# Shaping a minibinder for a bacterial thioesterase

The target is a bacterial YbgC/FadM family acyl-CoA thioesterase.

Target sequence: MTHKTEVDIYYEDTDCGGVVYYANYLRFFERARTRMLIDLGVDPAFWQKQGVVFAVYRAEVDYKAPAVYGDRLEIETSISDVKPTRLTFNYIIRVGGRVINTGLTKMACVGPEMKPRRIPEEIEEKLGKQDG

Starting binder sequence: GEYGKRLRLEELNFFEDPDEITLVVSIENVDTGKKYEAEYTESLEDIKKRIKEDGKPVEKYNRLSYVQYLATEVLVEAAEKLEKLS

Co-folded model of the target and the binder:
């Protein structure tokens, strides 16, 4: 039911003391959800050409402990609350097994002229496969 | 001290004009109650410039992918600004 990806922390992700900037966790979320969708067979590049994208309209991030230069983040991503035009990604980030960050992003399915649209049935079917 | 921070993006709305995309963002540090609210209007030309400066192939983007790209960047920029206010 969950997807895992890893992110190595480079110096460029950190302040001068080697601590990851808070905003970069949002970029790690984006990377993780993109990888998950690709692995589920929901290629963002393909669906963009079909006039379908998912855009963030709400997010929450809980910064429990810092990550530092040299850390390897394990990001566990899952999907919940699949609705006709919306869905939620959930994230748990660990370093050495310790949870350091959690969050969610609520995504809207957007079509031509940036208007909400129904999630294509083909996508819904592929999202359901992670349950089985 | 450097932890126990929780951020919440309350709203990210898109408005479309022929040559511009506007995003309205509201983000809050729920532990301190500090908020950052802003309206970002970007011309399609400026969005293409951002993508190019990020080293990405501009020709692979279309109108919808501009929206997707901007949503992430605006969220990141808002979080950065709120972090500096904290």

Every structure and outcome here is a computational prediction, not a laboratory measurement.

## The binder's first strand, second helix and nearby loop

Round 1: What does phenylalanine in place of the binder's Leu7 do?

Prediction: It ranks worse than the starting design, which remains the reference, meaning the best design so far. Neither has a reliable placement on the target, so contacts cannot explain the difference.

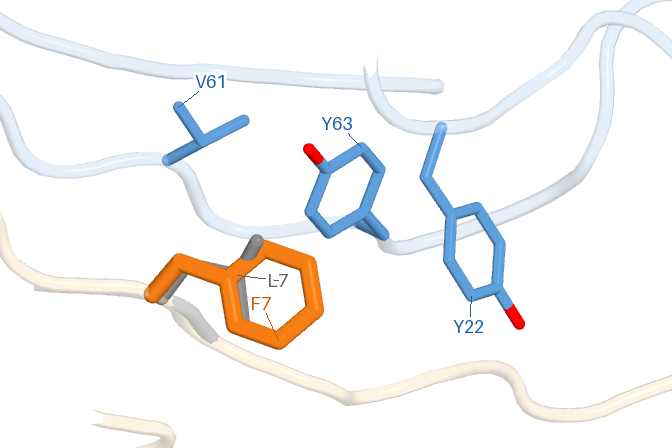
Phenylalanine (orange) in place of Leu7 (gray), with target Tyr22, Val61 and Tyr63 (blue). In every panel, a dashed line is a polar contact in that particular model; only those that persist from model to model count as bonds in the text.

Round 2: What about valine in place of Leu7, leucine in place of Glu16 and alanine in place of Ser65?

Prediction: The trio scores below the reference, and its position remains uncertain.

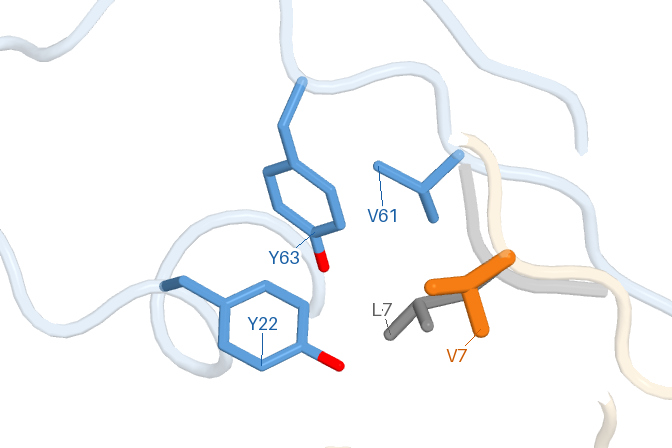
Valine in place of Leu7, with target Tyr22, Val61 and Tyr63.

Round 3: How does aspartate in place of Glu73, on the second helix, fare?

Prediction: The shorter acid makes a poorer predicted binder, with no dependable interface to show why.

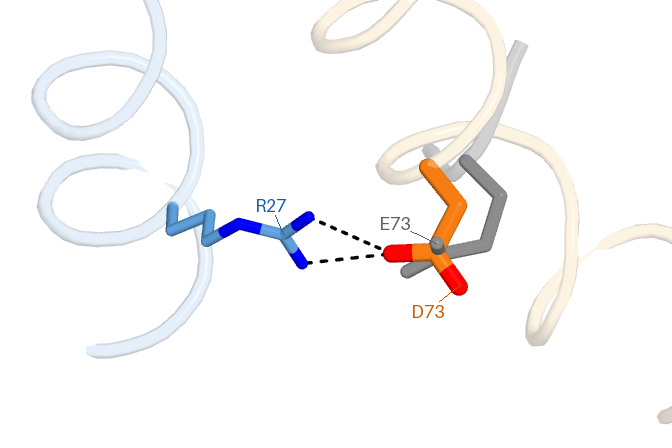
Aspartate in place of Glu73, with target Arg27.

Round 4: And alanine in place of the loop residue Lys60?

Prediction: Removing this positive charge ranks worse. The docking is still unresolved.

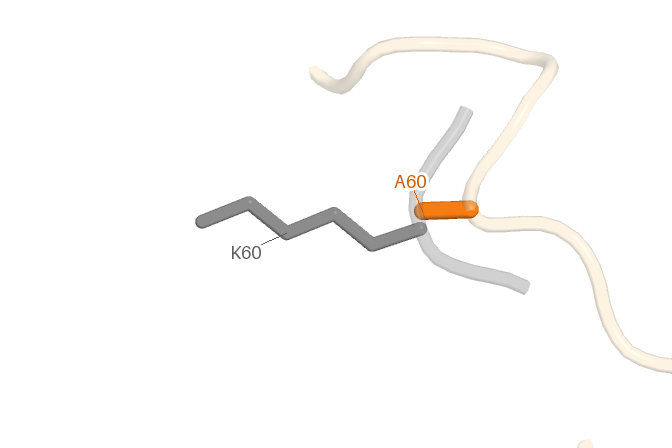
Alanine in place of Lys60, with no target residue near enough to draw.

Round 5: What comes of methionine in place of Ala71, on the second helix?

Prediction: The longer side chain scores below the reference, again without trustworthy contacts.

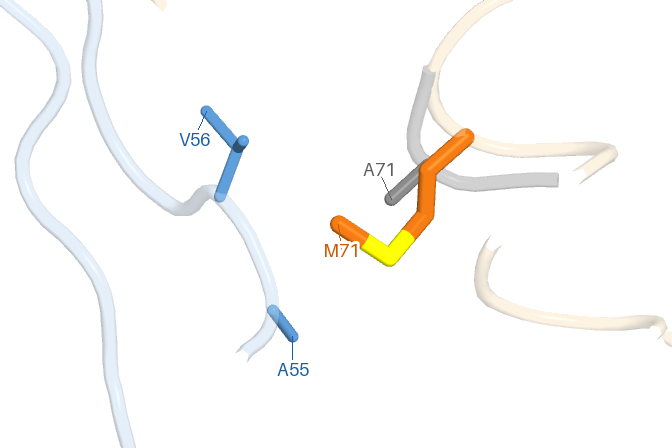
Methionine in place of Ala71, with target Ala55 and Val56.

Round 6: Does leucine in place of Glu10 suit the first strand?

Prediction: It ranks worse, and the binder still finds no clear position.

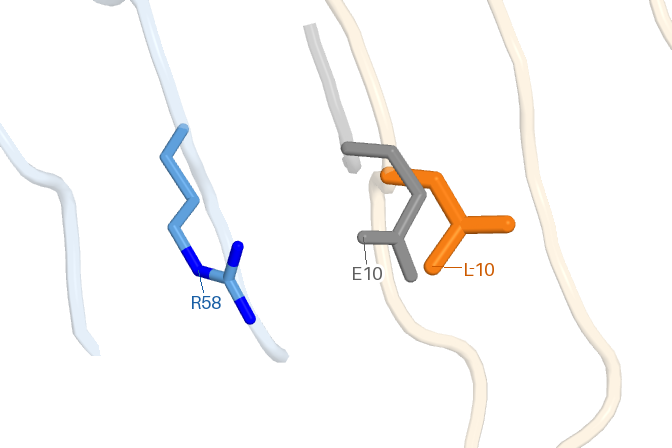
Leucine in place of Glu10, with target Arg58.

Round 7: What about tryptophan in place of Leu7, alanine in place of Ser65, and isoleucine in place of both Glu16 and Glu73?

Prediction: This more hydrophobic design is a poorer predicted binder, its placement too uncertain to interpret.

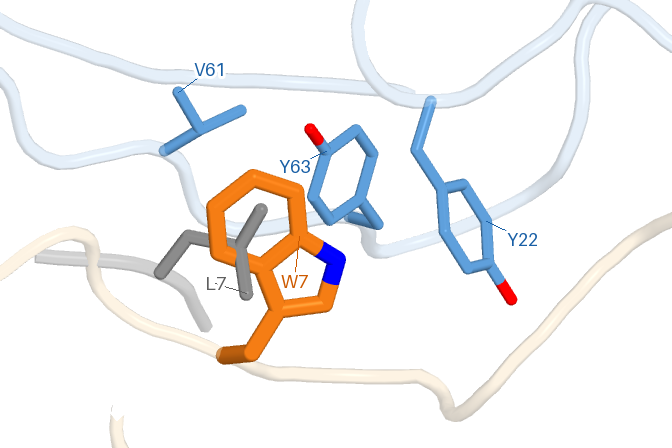
Tryptophan in place of Leu7, with target Tyr22, Val61 and Tyr63.

Round 8: How does valine in place of Glu11, on the first strand, fare?

Prediction: It ranks far better and becomes the reference. The binder now has a well-defined position, with Val11 resting against target Tyr57 and their backbones sharing a hydrogen bond. Valine's branched side chain favors strand geometry and suits an aromatic neighbor, so it plausibly helps the two proteins' strands pair.

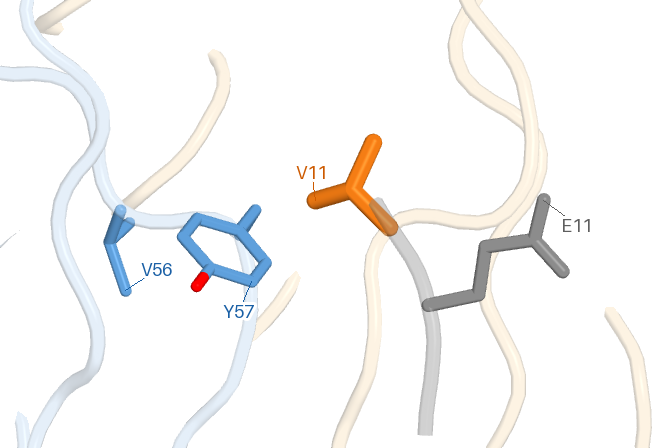
Valine in place of Glu11, with target Val56 and Tyr57.

## The helix face and the paired strands

Round 9: On the second helix, what follows from alanine in place of Val67, aspartate in place of Thr72 and arginine in place of Glu80?

Prediction: The set scores above the reference, and all three are carried forward. Thr72 only grazed the target, whereas Asp72 forms a salt bridge with target Arg33. Ala67 keeps the contact with target Met114, and Arg80 the one with target Ala23. The bridge may outweigh the repulsion of Asp72 near target Glu30 and Arg80 near target Arg27, but no change is tested alone.

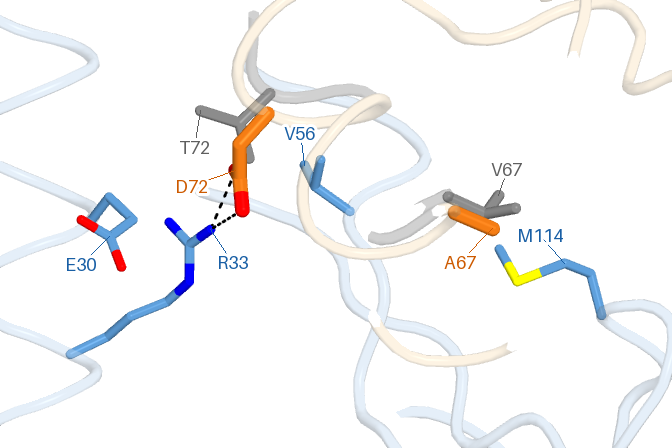
Aspartate in place of Thr72 and alanine in place of Val67, with target Glu30, Arg33 and Met114.

Round 10: What about valine in place of Ala67, with threonine in place of both Gln68 and Asp72?

Prediction: The design ranks worse. Thr72 lies against target Glu30 without the bridge to target Arg33. Thr68 touches target Val53 and Ala55 but lacks glutamine's hydrogen bond to the backbone of target Phe54, while Val67 still meets target Met114. The lost salt bridge is a plausible cause.

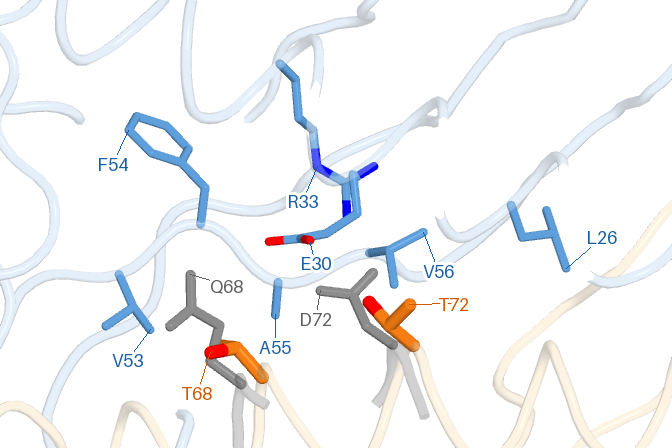
Threonine in place of Gln68 and Asp72, with target Glu30, Arg33, Val53, Phe54 and Ala55.

Round 11: What does aspartate in place of Leu7 do?

Prediction: It ranks about level, and the reference stands. Either residue touches target Tyr63 and pairs with the backbone of target Val61, suggesting that the main chain does much of the work here. Elsewhere, binder Tyr3 gains contact with target Tyr22 and Tyr63, while binder Arg8 stops packing against target Glu60.

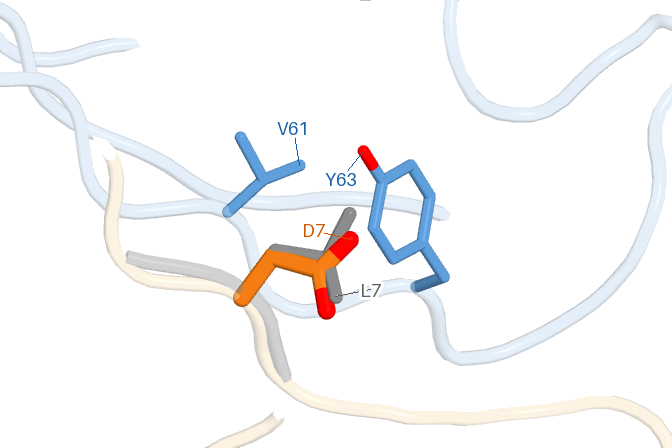
Aspartate in place of Leu7, with target Val61 and Tyr63.

Round 12: How about phenylalanine in place of Arg6, with leucine in place of both Glu16 and Ala79?

Prediction: This is a far poorer predicted binder. Yet each side chain reaches further: Phe6 beyond target Asp62 to Glu60 and Val61, Leu16 onto target Glu113 and Met114, and Leu79 beyond target Ala23 to Leu26. Binder Leu9 loses target Leu26, but the contacts do not readily explain so large a drop.

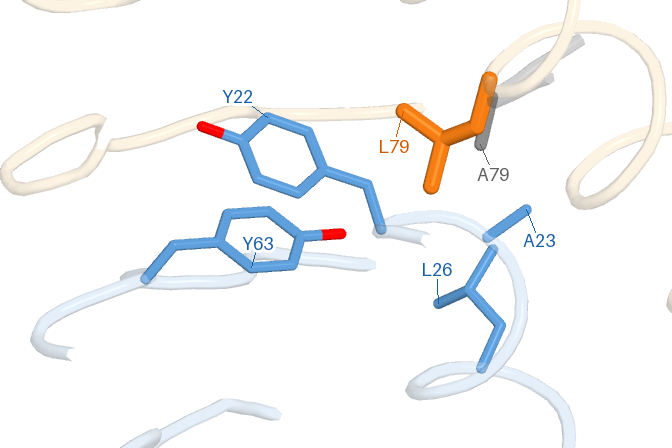
Leucine in place of Ala79, with target Tyr22, Ala23 and Leu26.

Round 13: What happens with alanine in place of Gln68?

Prediction: It ranks better and becomes the reference. Alanine keeps the contact with target Val53 and adds target Ala55, although the hydrogen bond to target Phe54 disappears and binder Arg80 leaves target Ala23. A methyl group probably fits this nonpolar patch more comfortably than a long polar side chain.

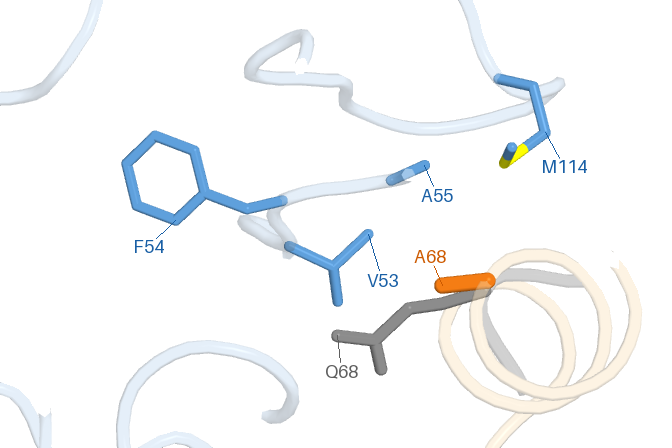
Alanine in place of Gln68, with target Val53, Phe54 and Ala55.

## Around target Met114, Gln48 and Tyr22

Round 14: What does isoleucine in place of Phe14 do on the first strand?

Prediction: The ranking is essentially unchanged, so the reference keeps phenylalanine. The ring rests on target Met114 while isoleucine only brushes it, hinting that this contact contributes little.

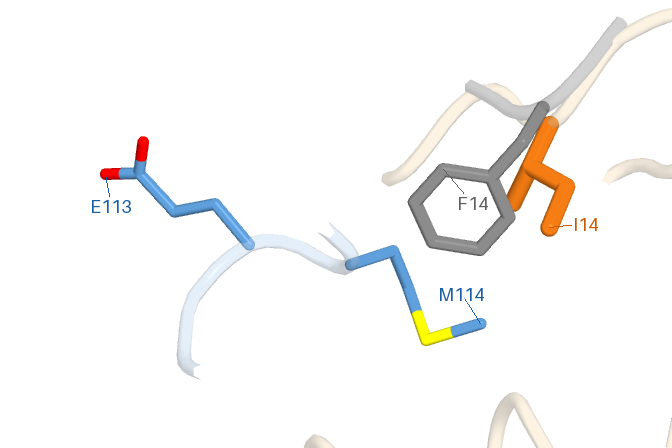
Isoleucine in place of Phe14, with target Glu113 and Met114.

Round 15: What about glutamine in place of Glu2, arginine in place of Phe14, tyrosine in place of Glu16 and phenylalanine in place of Val76?

Prediction: Together they score below the reference. At previously marginal positions, Gln2 makes a backbone hydrogen bond to target Tyr22, and Tyr16 meets target Met114. Arg14 trades that methionine for a hydrogen bond to the backbone of target Val56. Phe76 spreads from target Arg27 onto Ala23 and Asn24. These apparent gains leave the decline unexplained.

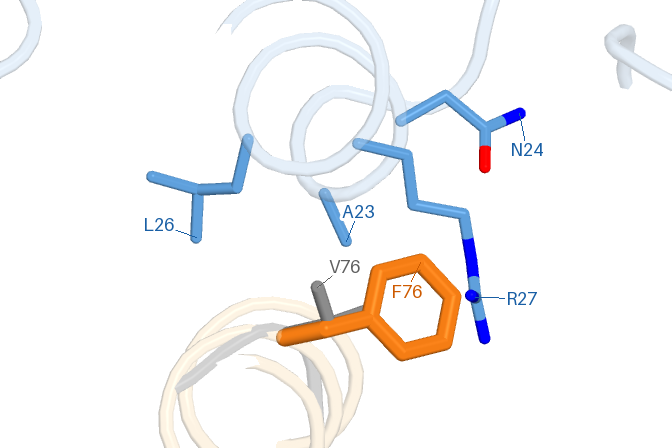
Phenylalanine in place of Val76, with target Ala23, Asn24 and Arg27.

Round 16: How do isoleucine in place of Phe14, glycine in place of Ser65, and valine in place of both Glu16 and Ala79 fare?

Prediction: They give a better predicted binder, which becomes the reference. Where alanine reached only target Ala23, Val79 also meets target Tyr22 and Leu26. Gly65 uses its backbone to keep a hydrogen bond with target Gln48. Ile14 rests on target Met114, which Val16 skims.

Elsewhere, binder Asp54 gains a salt bridge to target Arg27, and binder Tyr3 a hydrogen bond to target Tyr22. Binder Asn62 replaces Lys60 in bonding to target Gln48, and binder Leu9 loses target Leu26. Fuller nonpolar packing by Val79 may help, but the credit belongs to the set.

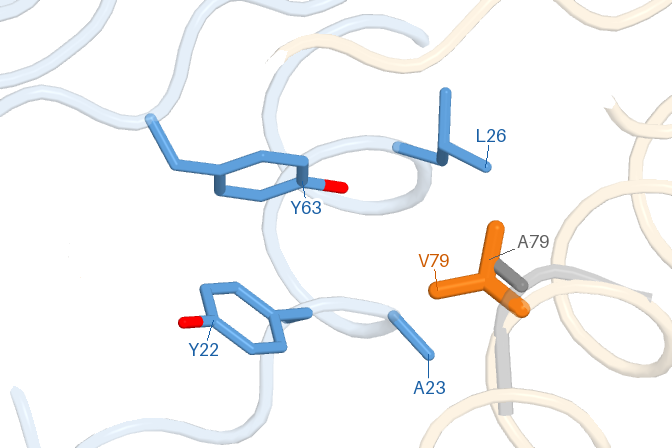
Valine in place of Ala79, with target Tyr22, Ala23 and Leu26.

Round 17: What comes of tyrosine in place of both Lys56 and Gly65, leucine in place of Ala68 and tryptophan in place of Glu73?

Prediction: The design ranks far worse. Tyr56 and Trp73 find no stable partners, giving up salt bridges to target Glu30 and Arg27 respectively. Tyr65 touches target Gln48 without the hydrogen bond, and Leu68 shifts from target Val53 to Ala55. Binder Asp54 also loses its bridge. Lost charge pairing and crowding under the helix may both contribute.

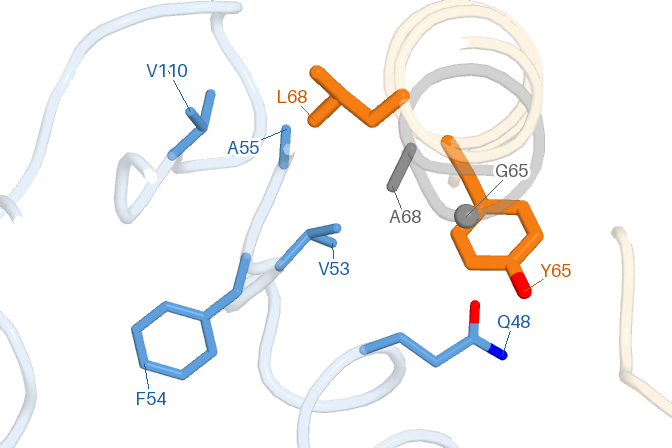
Leucine in place of Ala68 and tyrosine in place of Gly65, with target Gln48, Val53 and Ala55.

Round 18: What about phenylalanine in place of both Leu9 and Glu10, and tyrosine in place of both Val79 and Glu83?

Prediction: This scores far below the reference. Phe9 stays paired with target Ala59 and reaches target Leu26, which Tyr79 no longer touches. Phe10 lies against target Arg58 but cannot keep the salt bridge. Tyr83 makes no lasting contact, whereas glutamate hydrogen-bonded to the backbone of target Tyr22 and Ala23. Those residues begin a helix, where a negative charge is typically welcome, so the polar losses are likely contributors.

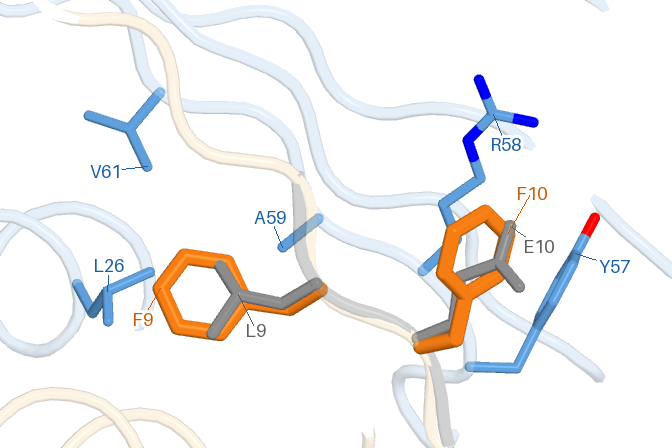
Phenylalanine in place of Leu9 and Glu10, with target Leu26, Arg58 and Ala59.

Round 19: How does isoleucine in place of the loop residue Gly4 fare?

Prediction: It roughly ties with the reference and is not kept. Glycine hardly reached target Tyr63, while isoleucine sits against it and target Tyr22, making a backbone hydrogen bond to the latter. Binder Tyr3 loses those same interactions, so the exchange seems to cancel out.

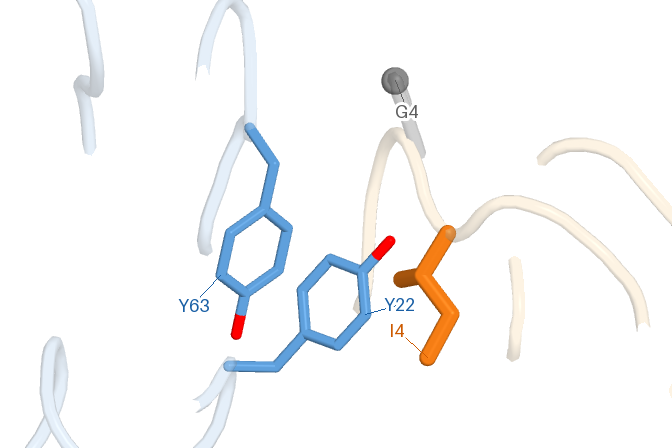
Isoleucine in place of Gly4, with target Tyr22 and Tyr63 and the old binder overlaid on the new pose.

## What this target wants

The best design comes from round 16 and ranks far above the start. It carries Val11, Ile14, Val16, Gly65, Ala67, Ala68, Asp72, Val79 and Arg80.

Final binder sequence: GEYGKRLRLEVLNIFVDPDEITLVVSIENVDTGKKYEAEYTESLEDIKKRIKEDGKPVEKYNRLGYAAYLADEVLVEAVRKLEKLS

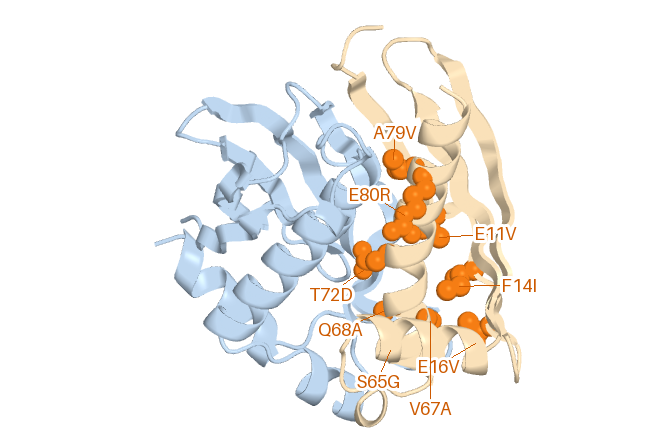
The final complex, with the target pale blue, the binder pale orange and side chains that differ from the start as orange spheres.

The predictions favor a binder strand whose Lys5, Leu7, Leu9 and Val11 pair through their backbones with target Tyr63, Val61, Ala59 and Tyr57. Nonpolar, strand-forming valine at position 11 has the clearest support.

Along the binder's second helix, they favor a small side chain at position 68, facing target Val53, with Leu64 covering the neighboring nonpolar surface. Compact Gly65, Ala67 and Val79 also fit, though their support comes only from combined changes.

Around this packing, the favored design matches charges: binder Asp72 with target Arg33, binder Asp54 and Glu73 with target Arg27, binder Lys56 with target Glu30, and binder Arg8 and Glu10 with target Glu60 and Arg58. Binder Glu83 caps the start of a target helix.

The predictions argue against trading these charged partners for aromatic rings or adding several bulky side chains at once. Designs that touch more of this target often rank no better, and sometimes far worse.